User: What is the target, and where is its site?

Model: It is an AAA domain-containing protein from Bacillota, possibly just one domain of it. The site is mostly helical, mixing nonpolar and charged side chains.

User: The target sequence is: MNDQASTLRSMVSQRDAGTHNNMRVIAVGSGKGGVGKTSFVVNLAIALSELNYRVIVLDGDLGLANVDVVFGMTAKYSIRHLLSGEKRIEDILCPVKRGIKVLPGASGMFELANLDRGQLKNVLVNLGRLEKMADVLLIDTGAGLGHTVLNFLCASDEVIVITTPEPPAMADAYGLLKSLKGQQEQLNLKIVINRIHHESEAEICFEKLEHAAKKFLGLRVNLLGWIYDDPLMGKSIMEQYPLGLANPESLAYKYIQWIAGNVTGMDQRPPSSSGGIRKLIFSILKN

The starting 65-residue minibinder is: MEKKIWTEEEIKEVLREYKKDNPDFSDQEIDELAYLYKGTEISEDEIIERLKEALESLKESDDDE

A model of the two together, with the target as the first chain:
């Protein structure tokens, strides 16, 4: 049963199966700033691309292109040009190293509430194209706990909360978890603990967050991993060249690679019948 | 400034004093922060400022009720 017609039918069936949502939407949050979130997102993208994932990074801060700085790039267009009809999503995506693409911040998210039906259909068609272009969408959420940040987090398949062992950062991470309690109880919540000096710091920090989340919020969180404090990370930001490209042997990048492996090893959920990005858009339109 | 290691109950006492002038904060928020901050080695002046900031952060997370 290996004739030409049978082969062609298999290829068509595989193409139709590809219309299932295979793109994982992973949002990274921290509450307030200062924990190394953007550097983590950038280097996680690099580590995932080394594992042969096609990665798109969405810069969720509409006016502050932090991903641009870490990659040393400048975006020509934004989602605003998509909304105006000037550009398609493919024209807005910014290719960077290792086949990673950056979707510059969602400056047009405010305007989504004012779209006519033709504009809305155009946006949905273009967002649907992302599902064909990537295996993973990483969302670097903006600063704060505003409505837009929470919408990204609640619509994602997985949420990574990044913190440091310092109590102020833990309190910020806890505040983010608290904001999510009222929104969606079915979130897949993972913790990353950055800038440790000893493994015990990660253990103590996670135990505090896990206990507080369970006791006070009724939320379950899982430990995704930790990252040692590494001066090469700060240097990579100043030089505008990501740590995983400049110093792939660095301690911090080795632990980010370990975290990337944990992300891929945890992908055992059934395929979603609706895409993560489509779910995000429908969530915004309902509200 | 002399640093010390703060117990959960010592932190609750600081937060209860702050709450007297800031009644919008709840006893649960005090319990949450005391649990997160316990065991921290920090001076009294600095922990008071950090706890005030943390309470405001937790309050902001509830503002969309």
């Amino acid at each position: 049963m290996n004739d030409q017609a049978s082969t062609l039918r298999s290829m068509v069936s595989q193409r139709d199966a590809g219309t299932h949502n295979n793109m994982r939407v992973i949002a990274v949050g921290s509450g307030k700033g200062g924990v190394g979130k953007t550097s983590f997102v950038v280097n996680l993208a690099i580590a995932l691309s080394e594992l042969n994932y096609r990665v798109i990074v969405l810069d969720g801060d509409l006016g502050l292109a932090n991903v641009d700085v870490v990659f040393g790039m400048t975006a020509k267009y934004s989602i605003r040009h998509l909304l105006s009809g000037e550009k398609r999503i493919e024209d807005i995506l910014c290719p960077v190293k290792r086949g990673i693409k950056v979707l510059p911040g969602a400056s047009g998210m405010f305007e989504l509430a004012n779209l006519d039906r033709g504009q809305l259909k155009n946006v949905l068609v273009n967002l649907g194209r992302l599902e064909k272009m990537a295996d993973v969408l990483l969302i670097d959420t903006g600063a704060g706990l505003g409505h837009t940040v929470l919408n990204f987090l609640c619509a994602s398949d997985e949420v990574i909360v990044i913190t440091t062992p310092e109590p102020p950062a833990m309190a910020d991470a806890y505040g983010l978890l608290k904001s999510l309690k009222g929104q969606q109880e079915q979130l897949n919540l993972k913790i990353v603990i950055n800038r440790i000096h000893h493994e015990s710091e990660a253990e103590i920090c996670f135990e505090k967050l896990e206990h507080a989340a369970k006791k006070f919020l009724g939320l379950r969180v899982n430990l995704l991993g930790w990252i040692y404090d590494d001066p090469l990370m700060g240097k990579s930001i100043m030089e505008q060249y990501p740590l995983g490209l400049a110093n792939p042997e660095s301690l911090a990048y080795k632990y980010i690679q370990w975290i990337a492996g944990n992300v891929t090893g945890m992908d055992q959920r059934p395929p979603s019948s609706s895409g993560g990005i489509r779910k995000l858009i429908f969530s915004i339109l309902k509200n | 400034m002399e640093k010390k290691i703060w117990t959960e109950e010592e932190i609750k006492e600081v937060l209860r004093e702050y709450k007297k002038d800031n009644p919008d904060f709840s006893d649960q928020e005090i319990d949450e922060l005391a649990y997160l901050y316990k065991g921290t080695e920090i001076s009294e002046d600095e922990i008071i400022e950090r706890l005030k900031e943390a309470l405001e952060s937790l309050k902001e997370s509830d503002d969309d009720e």

Model: All structures and binding effects here are computed, not observed.

User: Binder R50 rests on target P168, while S61 contacts G175 and hydrogen-bonds to S179. Do R50Y and S61D make binding less effective?

Model: No, it is predicted to be equally effective, so the starting design remains the current lead. Y50 still covers P168, while D61 makes no steady contact. New contacts from binder Y35 and Y37 may compensate.

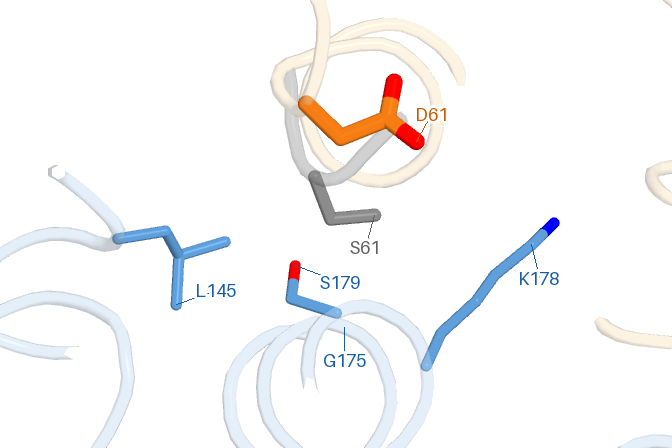
S61D near target G175, K178 and S179, with the old side chain gray, the new one orange and target residues blue. Throughout, dashed lines are the polar contacts of just the one model drawn; only those that persist from model to model count as bonds in the text.

User: Binder E60 grazes target K32, and D62 forms a salt bridge with K178. Would you expect E60D and D62E to loosen the hold?

Model: No, the modelled hold is about unchanged, and neither swap stays. D60 loses a marginal contact, and E62 keeps the bridge, probably because either acid can reach the flexible lysine.

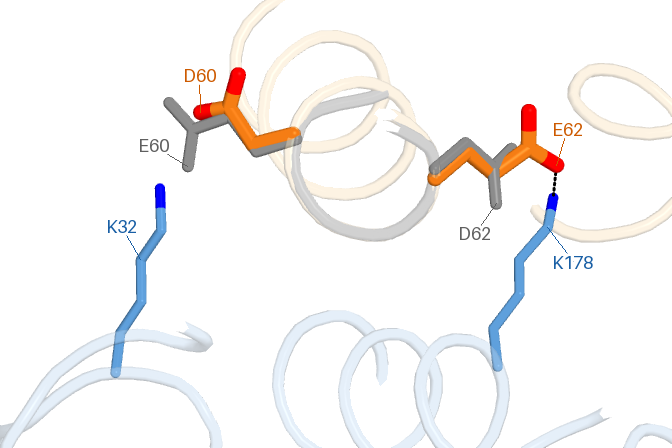
D62E and E60D with target K32 and K178.

User: Binder Y35, in helix 2, lies against target K208 and H211. With Y35R and E60L, which replaces the residue grazing K32, is binding stronger or weaker?

Model: Far weaker, by prediction, so both are dropped. No reliable bound arrangement emerges. Arginine near K208 might be repelled, but the leucine could also contribute.

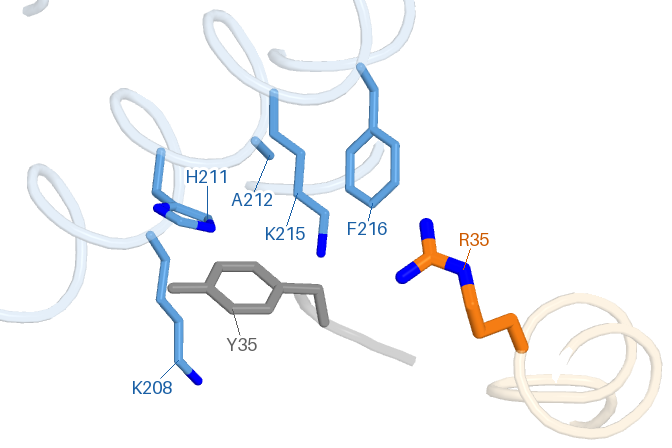
Y35R laid onto the earlier design's pose, near target K208, H211 and F216.

User: Binder E32 hydrogen-bonds to target Y174, touches F216 and pairs with K178. Binder S57 hydrogen-bonds to D172. Do E32Y and S57N make binding less effective?

Model: Yes, far less in the model, and both are discarded. The binder cannot be placed with confidence. Tyrosine cannot form E32's salt bridge, a plausible cause, though the swaps are not separated.

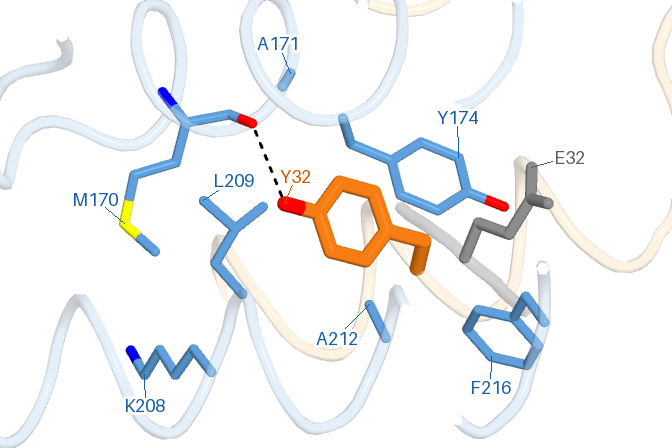
E32Y near target Y174, A212 and F216.

User: In binder helix 3, S57 bonds to target D172 and S61 to S179. Would S57T and S61A loosen the hold?

Model: No, they are predicted to tighten it, and this becomes the current lead. T57 only brushes L145 and D172, while A61 nestles against G175, K178 and S179. Small, helix-favoring alanine may suit the close approach to glycine, although threonine could share the credit.

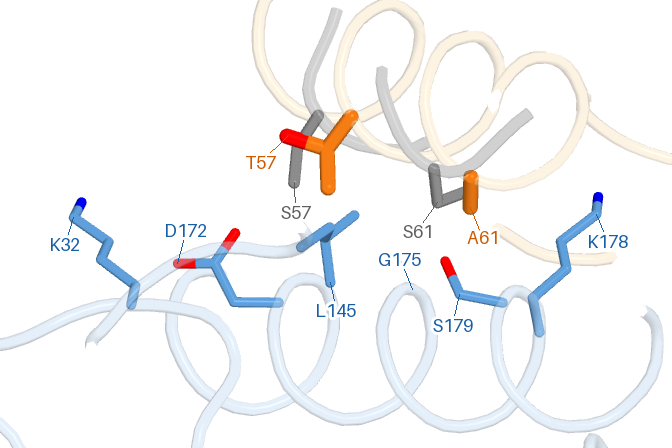
S61A and S57T with target L145, D172, G175, K178 and S179.

User: Binder loop residue K38 hydrogen-bonds through its backbone to target K208, and L58 sits against Y174. Is the K38Y, L58A design stronger or weaker?

Model: Weaker, as modelled, so the current lead stands. Y38 keeps the bond and adds packing on K208, but A58 loses contact, and binder A61 and D62 lose some packing. Leucine's bulk may help seat helix 3.

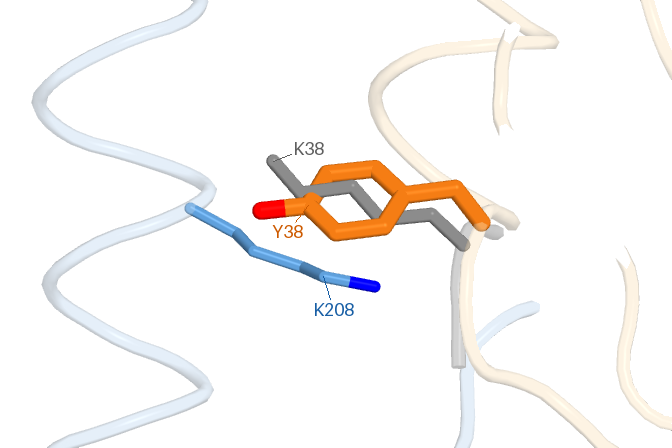
K38Y beside target K208.

User: Binder L36 touches target Y174 and K208, with a backbone bond to the latter, and D62 pairs with K178. Do L36I and D62N make binding less effective?

Model: No, it is computed to be about as effective, and neither is kept. I36 retains the bond and touches M170, A171 and Y174, while N62 hardly reaches K178. Either that salt bridge is dispensable or isoleucine offsets its loss.

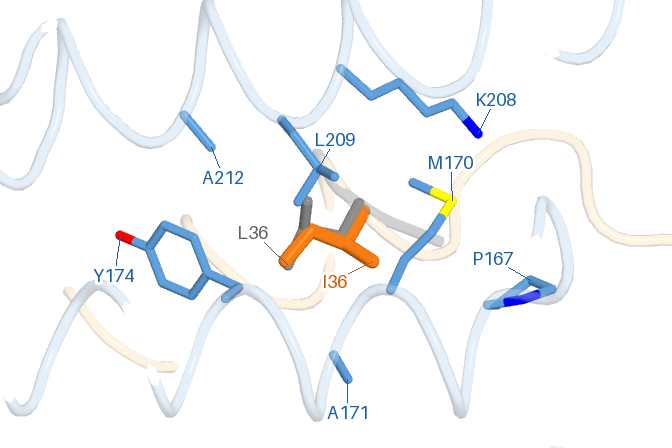
L36I among target M170, A171, Y174 and K208.

User: Binder Q28 hydrogen-bonds to the backbone of target F216, and L58 contacts Y174. Would you expect Q28M and L58P to loosen the hold?

Model: Yes, the predicted hold loosens greatly, so both go. The binder shifts, M28 touches F216 without the bond, and P58 has no steady contact. Proline probably disrupts helix 3, consistent with A61 and D62 losing packing.

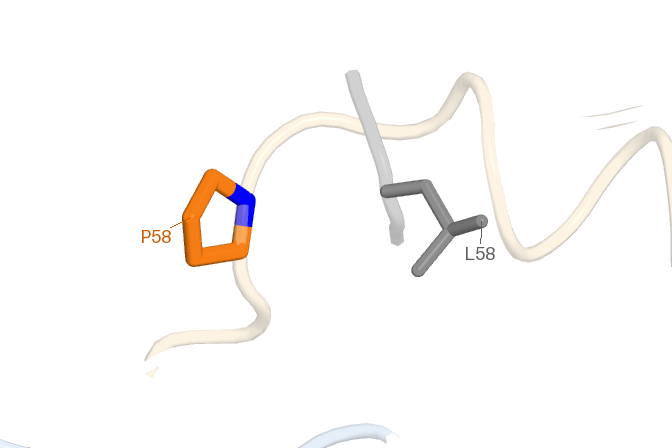
L58P, with the old binder laid onto the new pose and no target residue close enough to draw.

User: In binder helix 2, D31 rests on target F216 and Y37 on P167. Stronger or weaker with D31N and Y37L?

Model: Much weaker, the prediction says, and neither carries forward. Both new residues keep those partners, so their own contacts don't explain it. Elsewhere, binder L58 loses Y174 and A61 loses G175, suggesting helix 3 sits less snugly.

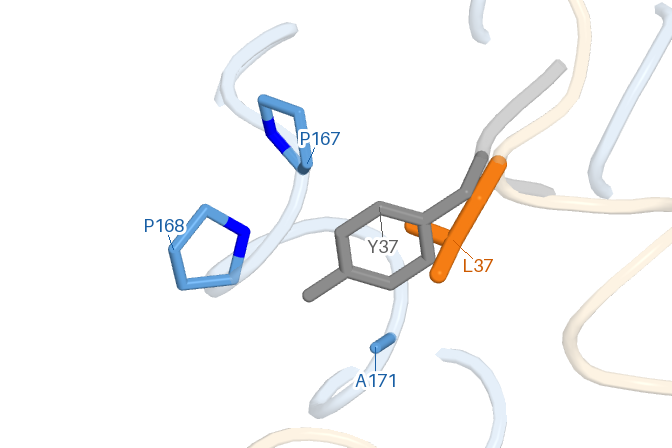
Y37L near target P167, P168 and A171.

User: From the same Y37 on P167, and D62 paired with K178, do Y37F and D62W make binding less effective?

Model: Yes, it is expected to be less effective, so the current lead holds. F37 touches P167 and P168, and W62 lies against K178 without a salt bridge. Since the design with N62 holds level, tryptophan's bulk or tyrosine's missing hydroxyl seems likelier to matter than charge.

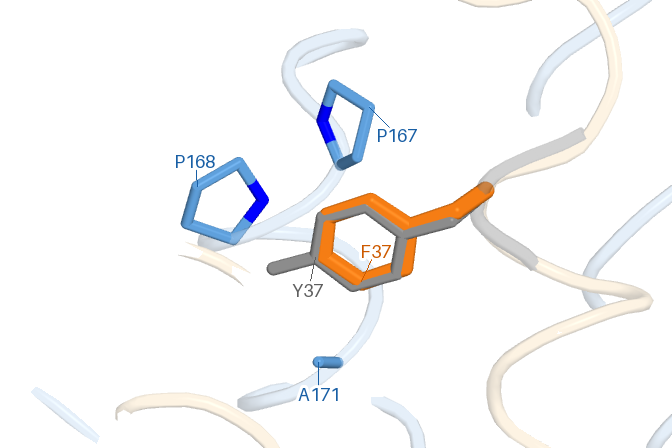
Y37F near target P167, P168 and A171.

User: Binder Y35 lies on target K208 and H211, while E65, at the chain's end, has no steady contact. Would Y35I and E65Q loosen the hold?

Model: No, the modelled hold tightens, making this the current lead. I35 keeps both partners and adds F216, Q65 hydrogen-bonds to the backbone of K178, and binder L36 gains A171. Isoleucine's nonpolar shape and glutamine's hydrogen-bond donor could each help.

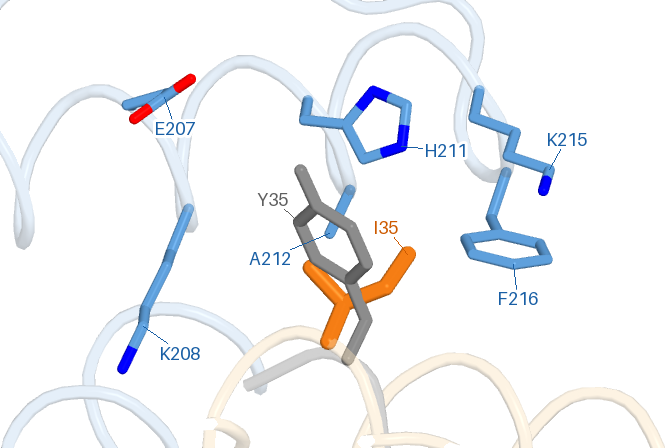
Y35I near target K208, H211, A212 and F216.

User: Binder E29 just skims target K178, and K38 has its backbone bond to K208. Stronger or weaker with E29Q and K38S?

Model: Stronger, by prediction, and this design becomes the current lead. Q29 has no steady contact and S38 keeps the bond, so the contacts don't explain the gain. Removing a positive charge near K208 might help, though the design with Y38 also removes it and fares worse, alongside L58A.

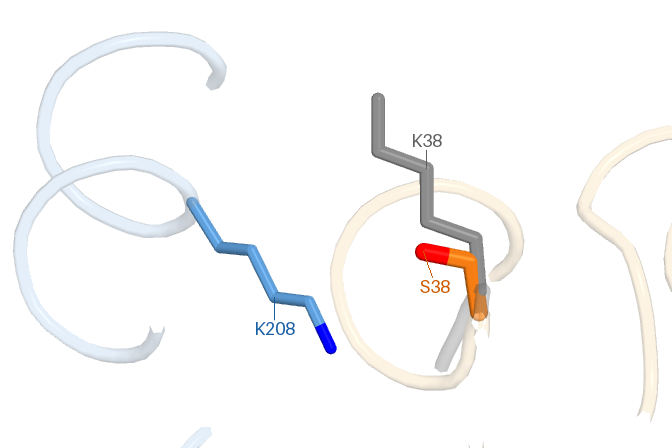
K38S beside target K208.

User: Binder E32 engages target Y174, K178 and F216, while I35 touches K208, H211, A212 and F216. Do E32V and I35V make binding less effective?

Model: Yes, far less as computed, and both are dropped. V32 touches Y174 and F216 but forms no hydrogen bond or salt bridge, and the shorter V35 loses A212 and F216. Polar anchoring and nonpolar packing probably both suffer.

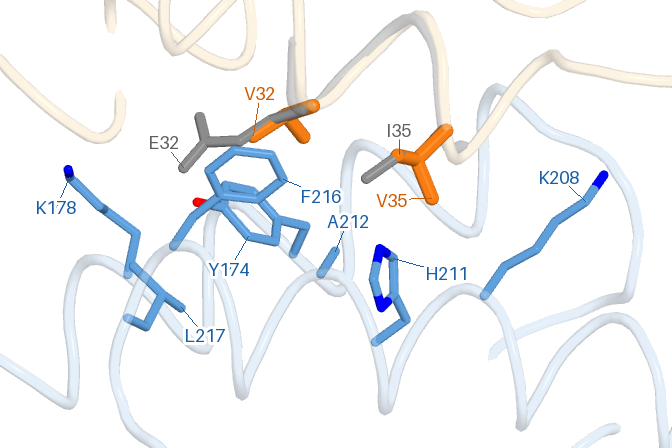
E32V and I35V near target Y174, K178, A212 and F216.

User: With binder E32 still bonded to target Y174 and K178, and R50 on P168, would E32S and R50A loosen the hold?

Model: Yes, the expected hold loosens, so neither stays. S32 touches Y174 and F216 without glutamate's bonds, A50 loses contact, and binder L36 loses its bond to K208. Binder Q28 now bonds to K178 and F216, apparently without making up the difference.

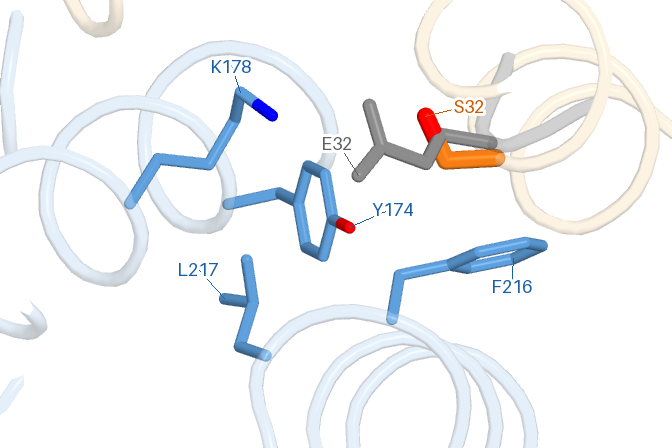
E32S near target Y174, K178 and F216.

User: Which design is best overall?

Model: The one carrying E29Q, Y35I, K38S, S57T, S61A and E65Q. It is predicted to bind far better than the start, with a confidently modelled interface.

Its sequence is: MEKKIWTEEEIKEVLREYKKDNPDFSDQQIDELAILYSGTEISEDEIIERLKEALETLKEADDDQ

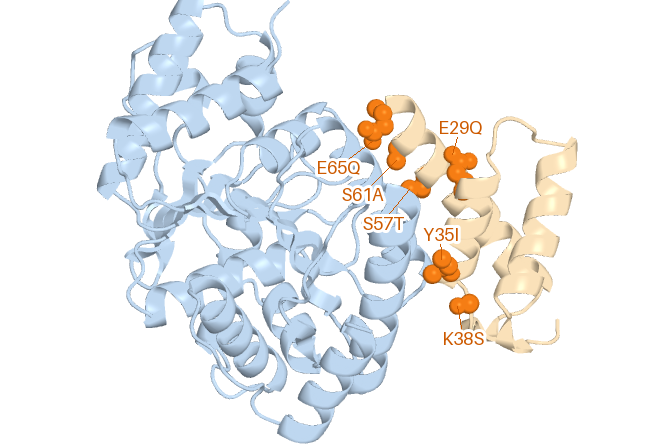
The final complex, with the target pale blue, the binder pale orange and side chains that differ from the start as orange spheres.

User: What does this target want from a binder?

Model: The predictions favor glutamate at binder position 32, linking target Y174 and K178; every design replacing it fares worse. They favor nonpolar packing around it: I35 on A212 and F216, leucine or isoleucine at 36 and L58 on Y174, and a small A61 against G175. Binder Y37 and R50 cover target P167 and P168, with tyrosine also tolerated at 50.

At the edges, they favor backbone bonds from binder 36 and S38 to target K208, T57 bonding to target K32, and Q65 reaching K178 and S179. Position 62 accepts aspartate, glutamate or asparagine.

They argue against proline in helix 3, shrinking L58, replacing Y37, arginine or valine at 35, and tryptophan at 62. Swaps come in pairs throughout, so each single-position preference remains an inference.